Notes on a two-helix minibinder for a bacterial four helix bundle protein

The target was a four helix bundle protein from bacteria, and the sequence used may be one domain of it.

Target sequence: MRIFIRVNLKRGCRATLYLLRGFGVMREFDHERLNVYQRSICFVAWTSELLDSIPKSQSVHNQLDRASTSVPLNIAEGNGKYKEADRCKYFNTARGSALECAACLDVMVAKGLLDRELAKTGKQTLIQIVSMLVGLIRSNSAGRTH

The binder was a 67-residue minibinder.

Starting design: NELEKIINNIKLQLFGALVDFVFKVKEESGGNLDSSSQEIINKAIDAYEKVDDKLDELLDAIEELEQ

Predicted complex (target, then binder):
Amino acid sequence: MRIFIRVNLKRGCRATLYLLRGFGVMREFDHERLNVYQRSICFVAWTSELLDSIPKSQSVHNQLDRASTSVPLNIAEGNGKYKEADRCKYFNTARGSALECAACLDVMVAKGLLDRELAKTGKQTLIQIVSMLVGLIRSNSAGRTH
Amino acid sequence: NELEKIINNIKLQLFGALVDFVFKVKEESGGNLDSSSQEIINKAIDAYEKVDDKLDELLDAIEELEQ
Repeated sequence: MRIFIRVNLKRGCRATLYLLRGFGVMREFDHERLNVYQRSICFVAWTSELLDSIPKSQSVHNQLDRASTSVPLNIAEGNGKYKEADRCKYFNTARGSALECAACLDVMVAKGLLDRELAKTGKQTLIQIVSMLVGLIRSNSAGRTH
Repeated sequence: NELEKIINNIKLQLFGALVDFVFKVKEESGGNLDSSSQEIINKAIDAYEKVDDKLDELLDAIEELEQ
């Protein structure tokens, strides 16, 4: 009974562990090979489980859900564009959504909805995602930023 | 229940830390992990799964006590 229930409820963090194993990403879509895409999917799983403890009556619940989902979706769309300017538009939108996620975590801490150390864990992940997105934007830019 | 909240927070902390560690190792290797590093990572993932299973067993036990 419990084994059946656990298999039927397999989602969230456990469902993304295959991204960490050494078999590599299966050959499907090109964006799936990006470390930043894989990282953002793990973050979506993490926020999904965190949000189970945040009341849906809190507007920040829906804000984090939307912003966290937006990150990998914009990475995938940007990676599919041919023009560098179009690619950077979507990667920059993904970066903005990652920053919005960090702000949502701070709002949750300020409202007493989230442990400060748990928010720190999420923000450490988001720093990595933002850093990778900045790298992608730079590699797709016509000139250097100052 | 306060104990359930603590256990759920531990589960999220463990997952976040594991993922951060693995991607940090991948980034430091220039995106090209050798087989020995990947084997160590896979062992760490296996250990994480066992710990996560035990935390779920503890949550189940707490729920039975509260019925």

No binding was measured for these notes; every structure, contact and outcome below was computed by a structure prediction model.

The starting design sat on the target with two helices. On binder helix 1, L12 packed on the target's W46, L50 and L118 and made a backbone hydrogen bond to W46. F15 packed on target C13, L17, C42 and W46, and F23 on target L20, N35, Q38 and R39, while D20 formed a salt bridge with target R39. Binder helix 2 was more charged: D46 and E49 paired with target R21, and D52 and D53 with target R14. I45 lay among them, packed on target L17, L20 and R21. Each variant below was compared with the parent, meaning the best design so far.

The first variant carried L18I, D20Q and F23M. Once these swaps were made, the binder was predicted to grip the target more loosely than the parent did, so the parent stayed. D20 had held target R39 by a salt bridge and T125 by a hydrogen bond; Q20 only came near R39, Q124 and Q128. M23 kept Q38 and R39 but lost L20 and N35, and I18 lost the packing L18 had on L20. A likely factor is that glutamine has no charge to pair with R39.

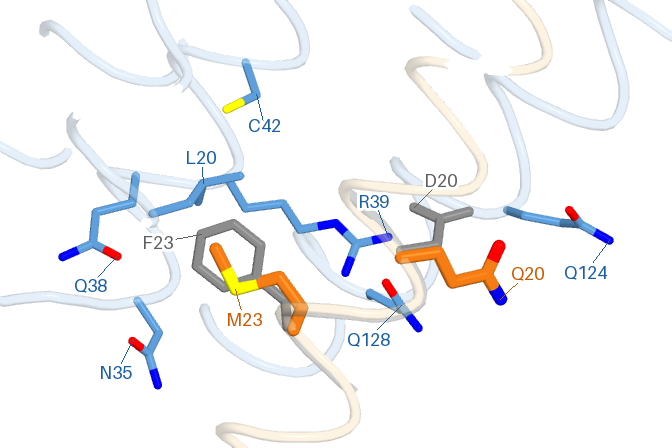
Close-up of F23M and D20Q near target residues L20, N35, Q38, R39, C42, Q124 and Q128, with the old side chains gray, the new ones orange and the target's residues blue. Dashes in these pictures mark polar contacts in a single prediction; only those that persist from model to model count as bonds in the text.

Binding was evaluated for F23W with N42M, which by prediction hurt it badly. The parent was kept. F23 had packed on target L20, N35, Q38 and R39, and N42, on helix 2, had packed on target R21. With both swaps in place, the model settled on no clear position for either new side chain. Tryptophan's greater bulk may not have fitted where phenylalanine did, but the two swaps were not separated.

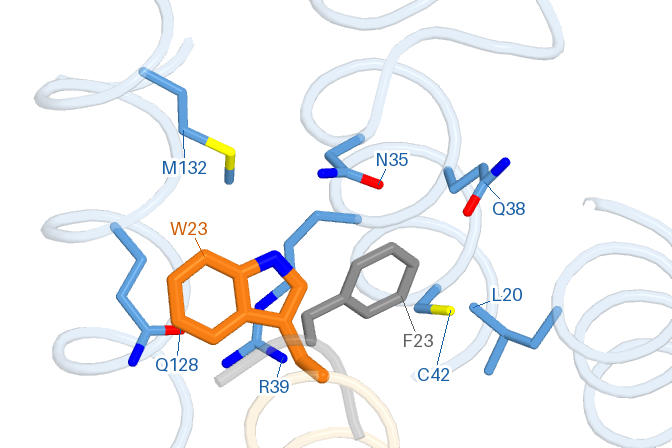
Close-up of F23W near target residues L20, N35, Q38, R39, C42, Q128 and M132.

Following F15M, Q38D and D53F, the binder was predicted to bind the target much less tightly, and the parent was unchanged. M15 still packed on target C13 and W46, but traded L17 and C42 for T16 and E49. Q38 had made a side-chain hydrogen bond to the backbone of target L20, and D38 made no lasting contact. Neither did F53, where D53 had paired with target R14. Losing that charge pair probably cost something, though the share of each swap is unknown.

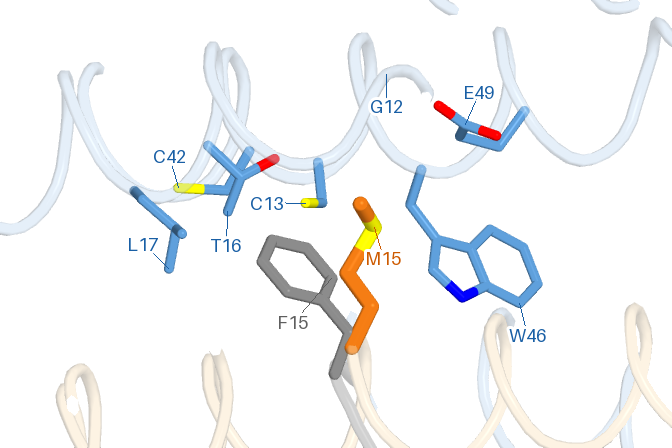
Close-up of F15M near target residues G12, C13, T16, L17, C42, W46 and E49.

The entry for Q13R with F15Y listed its predicted effect on binding as favorable, and this variant became the parent. Q13 had only come near target E117, L118 and T121; R13 packed on L118. Y15 kept the packing on C13, C42 and W46, gave up L17, and gained a hydrogen bond to target T16. Tyrosine keeps the aromatic ring and adds a polar hydroxyl, which plausibly suits a spot with both W46 and T16. The two swaps came together, so neither can be credited alone.

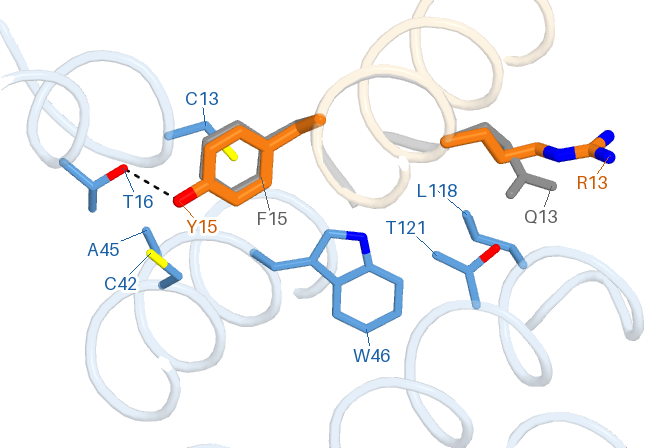
Close-up of F15Y and Q13R near target residues C13, T16, C42, A45, W46, L118 and T121.

The variant with L12Y and F23V probably bound much less strongly, according to the model, and was dropped. L12 had packed on target W46, L50 and L118 and made a backbone hydrogen bond to W46. Y12 kept only L118, added E49 and lost that hydrogen bond. V23 held R39 and reached M132, but lost L20, N35 and Q38. Valine is much smaller than phenylalanine, which may explain the thinner packing there.

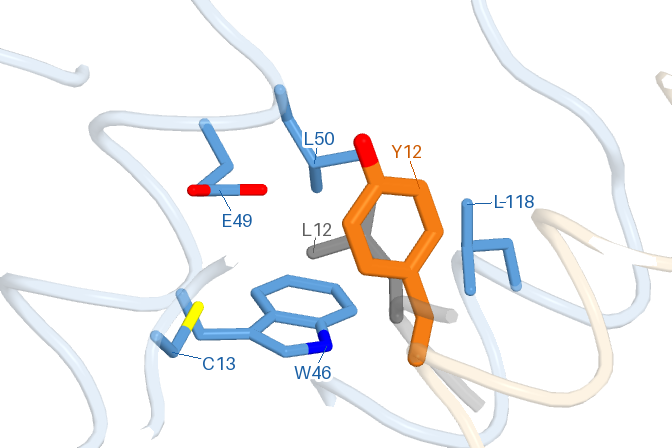
Close-up of L12Y near target residues C13, W46, E49, L50 and L118.

Once L12F, R13H and E49W were made, the binder was predicted to grip the target far more loosely than the parent did, and the parent stood. F12 kept L12's packing on W46, L50 and L118 and added E49, but the backbone hydrogen bond to W46 was gone. H13 looked well placed, packing on target E117 and L118 and hydrogen bonding to T121. W49 still packed on target R14 and L17 but, being uncharged, could not keep E49's salt bridge with R21. That loss is a reasonable suspect, not an isolated cause.

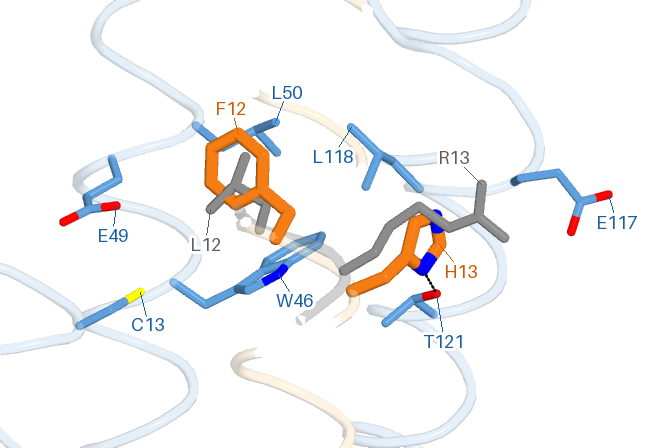
Close-up of L12F and R13H near target residues C13, W46, E49, L50, E117, L118 and T121.

Binding was evaluated for V19I, F23L and E49D together, which hurt it severely in the prediction; the parent carried on. Before the swaps, V19 packed on target C42, F23 on L20, N35, Q38 and R39, and E49 on R14 and L17 while pairing with R21. Afterward the model gave no reliable position for any of the three new side chains. With no contacts to compare, the result cannot be traced to one of them.

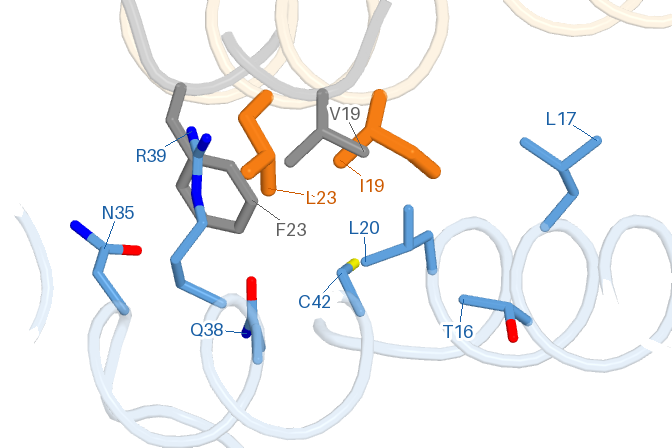
Close-up of F23L and V19I near target residues T16, L17, L20, N35, Q38, R39 and C42.

Following R13L, V22I and N42Q, the binder was predicted to bind the target less tightly, so the parent did not change. The swapped positions themselves looked much as before: L13 packed on target L118, I22 on target L20, and Q42 stayed loosely near R21. Elsewhere, binder Q38 lost its hydrogen bond to the backbone of target R21, while E49 gained a salt bridge with target R14. These contacts do not clearly explain the drop.

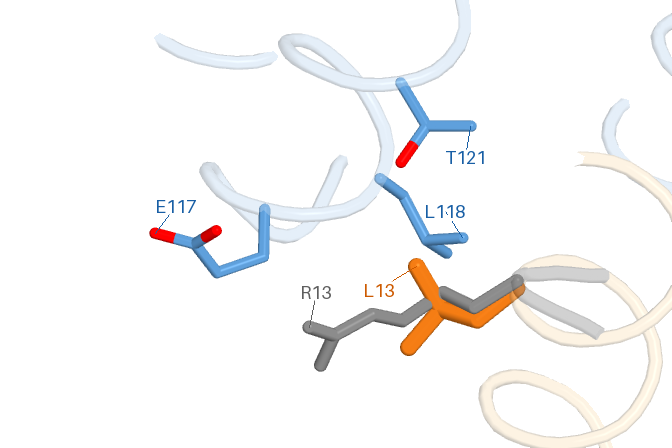
Close-up of R13L near target residues E117, L118 and T121.

The entry for L12Q with D46E listed its predicted effect on binding as unfavorable, and the parent was retained. Q12 kept the backbone hydrogen bond to target W46 and added one from its side chain to W46's backbone. It packed on E49 and L118, however, and no longer on W46 or L50. E46 lost D46's salt bridge with target R21. A polar side chain is probably a poor match for the nonpolar surface that L12 had covered.

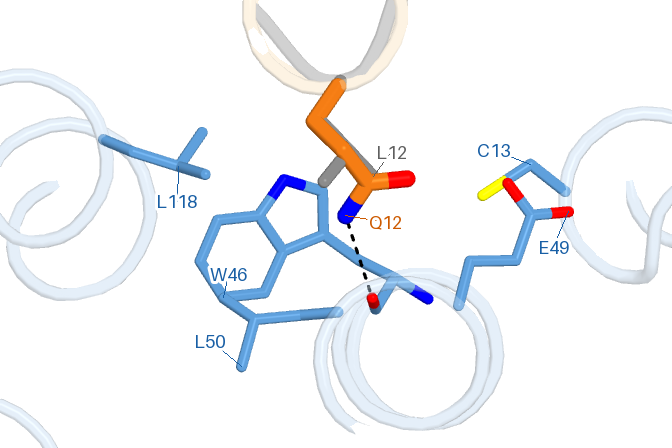
Close-up of L12Q near target residues C13, W46, E49, L50 and L118.

The variant with G16A, V19T and L65A probably bound more strongly, by the model's estimate, and it became the new parent. Its contacts say little about why. A16 came near target W46 and T121, where G16 had been near T121 alone. T19 packed on target C42 just as V19 had, and position 65, on helix 2, had no lasting contact before or after. The gain belongs to the three swaps as a set.

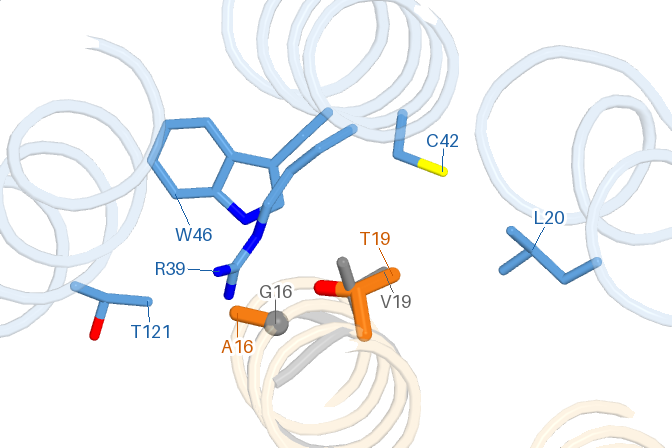
Close-up of V19T and G16A near target residues L20, R39, C42, W46 and T121.

Once K5R and E39K were made, the binder was predicted to grip the target about as tightly as the parent did, and the swaps were not carried forward. K5 had no lasting contact, and R5 only came near target D115. Position 39, on helix 2, touched nothing steadily even with its charge reversed. Both sites appear to lie outside the working interface, which would fit the flat result.

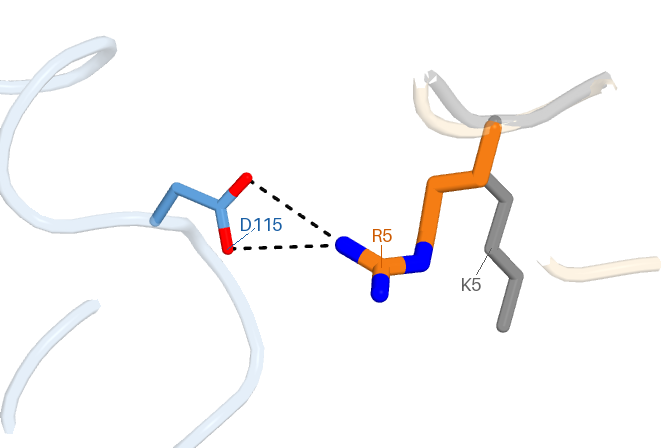
Close-up of K5R near target residue D115.

Binding was evaluated for D46E with D60E, which neither helped nor hurt it in the prediction; the parent remained. E46 again lost the salt bridge D46 made with target R21, and E60 lost D60's loose approach to target R2. L18 and T19 both gained packing on target L20, and K26 gained a hydrogen bond to the backbone of L19, which may have offset the loss. D46E was evidently tolerable here, which shifts suspicion for the earlier L12Q pairing toward L12Q.

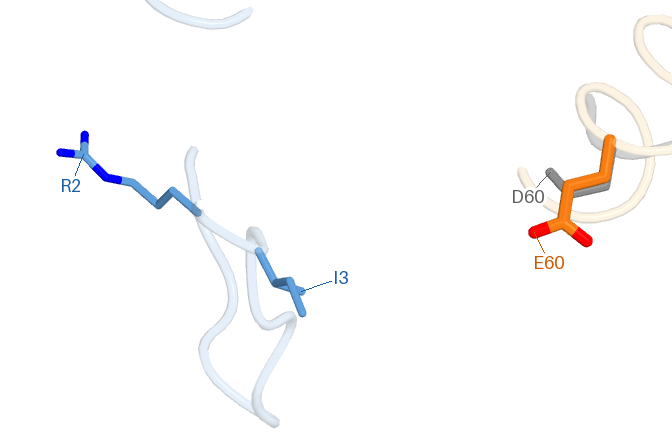
Close-up of D60E near target residues R2 and I3.

Following Y15P, D20S and E49Q, the binder was predicted to bind the target far less tightly, and the parent held. Y15 had packed on target C13, C42 and W46 and hydrogen bonded to T16; P15 merely came near T16. S20 kept a hydrogen bond to target R39 but not the salt bridge, and Q49 lost both R14 and R21. Proline has neither an aromatic ring nor a hydroxyl, so it could not replace what Y15 did, though all three swaps may have contributed.

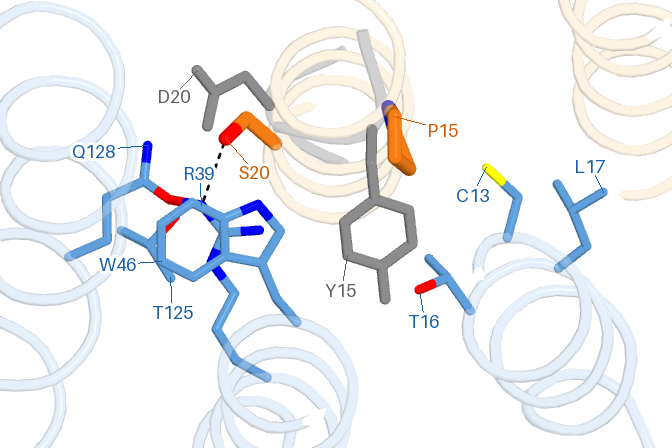
Close-up of Y15P and D20S near target residues C13, T16, L17, R39, W46, T125 and Q128.

The entry for Y15M with E64D listed its predicted effect on binding as strongly unfavorable, leaving the parent in place. M15 packed on target T16, W46 and E49, but lost C13, C42 and the hydrogen bond to T16. Binder F23 also lost L20 and N35. D64 gained a salt bridge with target R6, which evidently did not make up the difference. Methionine can fill space but lacks tyrosine's ring and hydroxyl, a plausible reason for the loss.

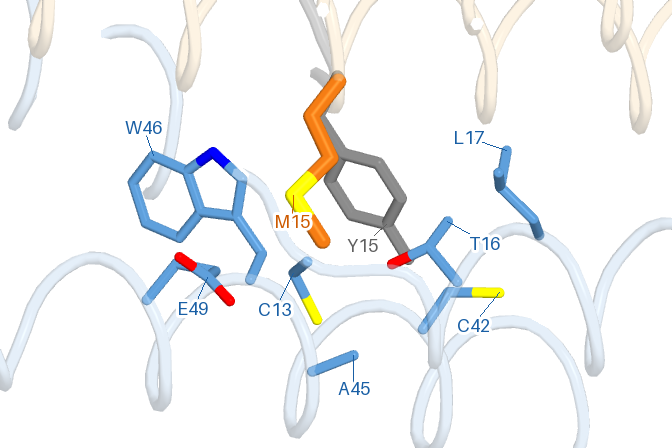
Close-up of Y15M near target residues C13, T16, L17, C42, A45, W46 and E49.

The variant with Y15A, N42Q and I45L probably bound less strongly, as modelled, and the parent stayed. A15 packed only on target T16. Q42 came near target R21 without the packing N42 had, while L45 kept all of I45's contacts with L17, L20 and R21. Alanine is too small to cover what Y15 covered, which likely mattered, even with A16 now packed on W46.

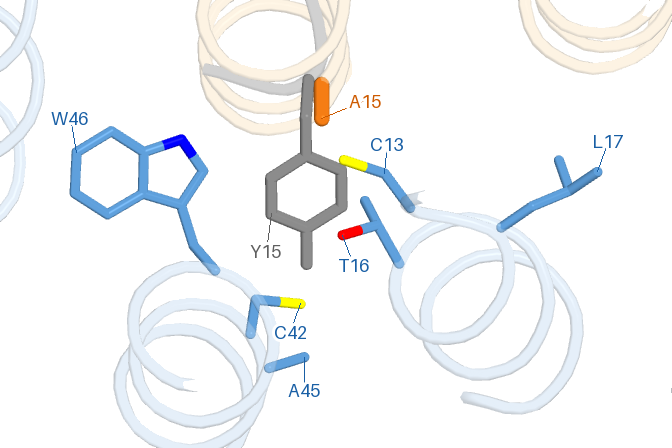
Close-up of Y15A near target residues C13, T16, L17, C42, A45 and W46.

Once L12M and D52F were made, the binder was predicted to grip the target far more loosely than the parent did, and the swaps were dropped. M12 kept every contact of L12, including the backbone hydrogen bond to W46. F52 packed on target L17 but lost D52's salt bridge with R14. Y15 also lost its hydrogen bond to T16 and its packing on C42 and W46. The missing charge at position 52 is the more visible suspect, though the swaps were not tested apart.

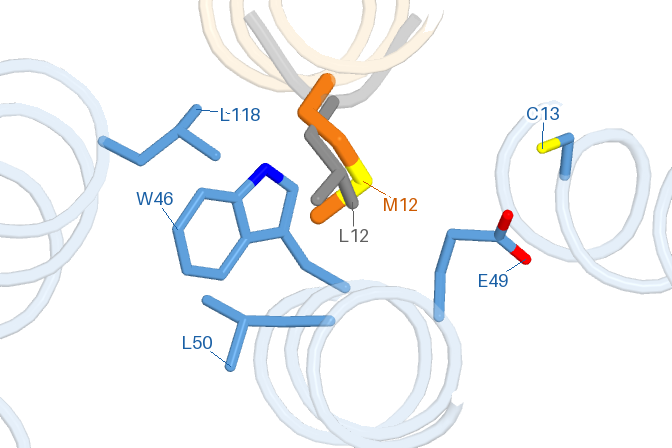
Close-up of L12M near target residues C13, W46, E49, L50 and L118.

The best design overall was therefore the parent set by G16A, V19T and L65A, which also carried Q13R and F15Y. It was predicted to bind better than the starting design.

Final design: NELEKIINNIKLRLYAALTDFVFKVKEESGGNLDSSSQEIINKAIDAYEKVDDKLDELLDAIEEAEQ

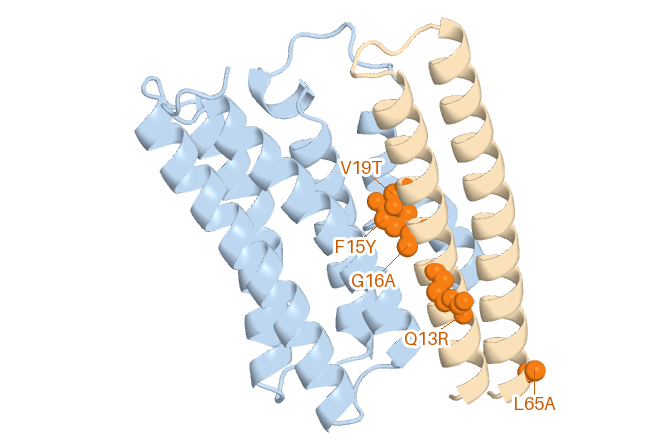
The whole final complex, with the target pale blue, the binder pale orange and the side chains that differ from the start shown as orange spheres.

For this target, the predictions favor a nonpolar and aromatic stripe on binder helix 1 beside an acidic face on helix 2. Position 12 did best as leucine, against W46, L50 and L118; tyrosine, phenylalanine, glutamine and methionine all appeared in weaker variants. Position 15 favors tyrosine, which combines packing on C13, C42 and W46 with a hydrogen bond to T16; methionine, alanine and proline there all came with losses. Position 23 favors phenylalanine against L20, N35, Q38 and R39, since methionine, tryptophan, valine and leucine each accompanied a drop.

The target's arginines call for acids: D20 for R39, E49 for R21, and D52 and D53 for R14. Variants that removed any of these charges fared worse, and even the shorter acid at position 49 came with a large loss. Position 46 was more forgiving, as glutamate there did no net harm in one pairing. Arginine at 13, alanine at 16 and threonine at 19 arrived with gains, but never alone. Positions 5, 39 and 60 seem free to vary. Best avoided are uncharged side chains opposite the arginines, and small or poorly matched ones at 12, 15 and 23. Because nearly every swap had company, these are leanings of the model, not settled rules.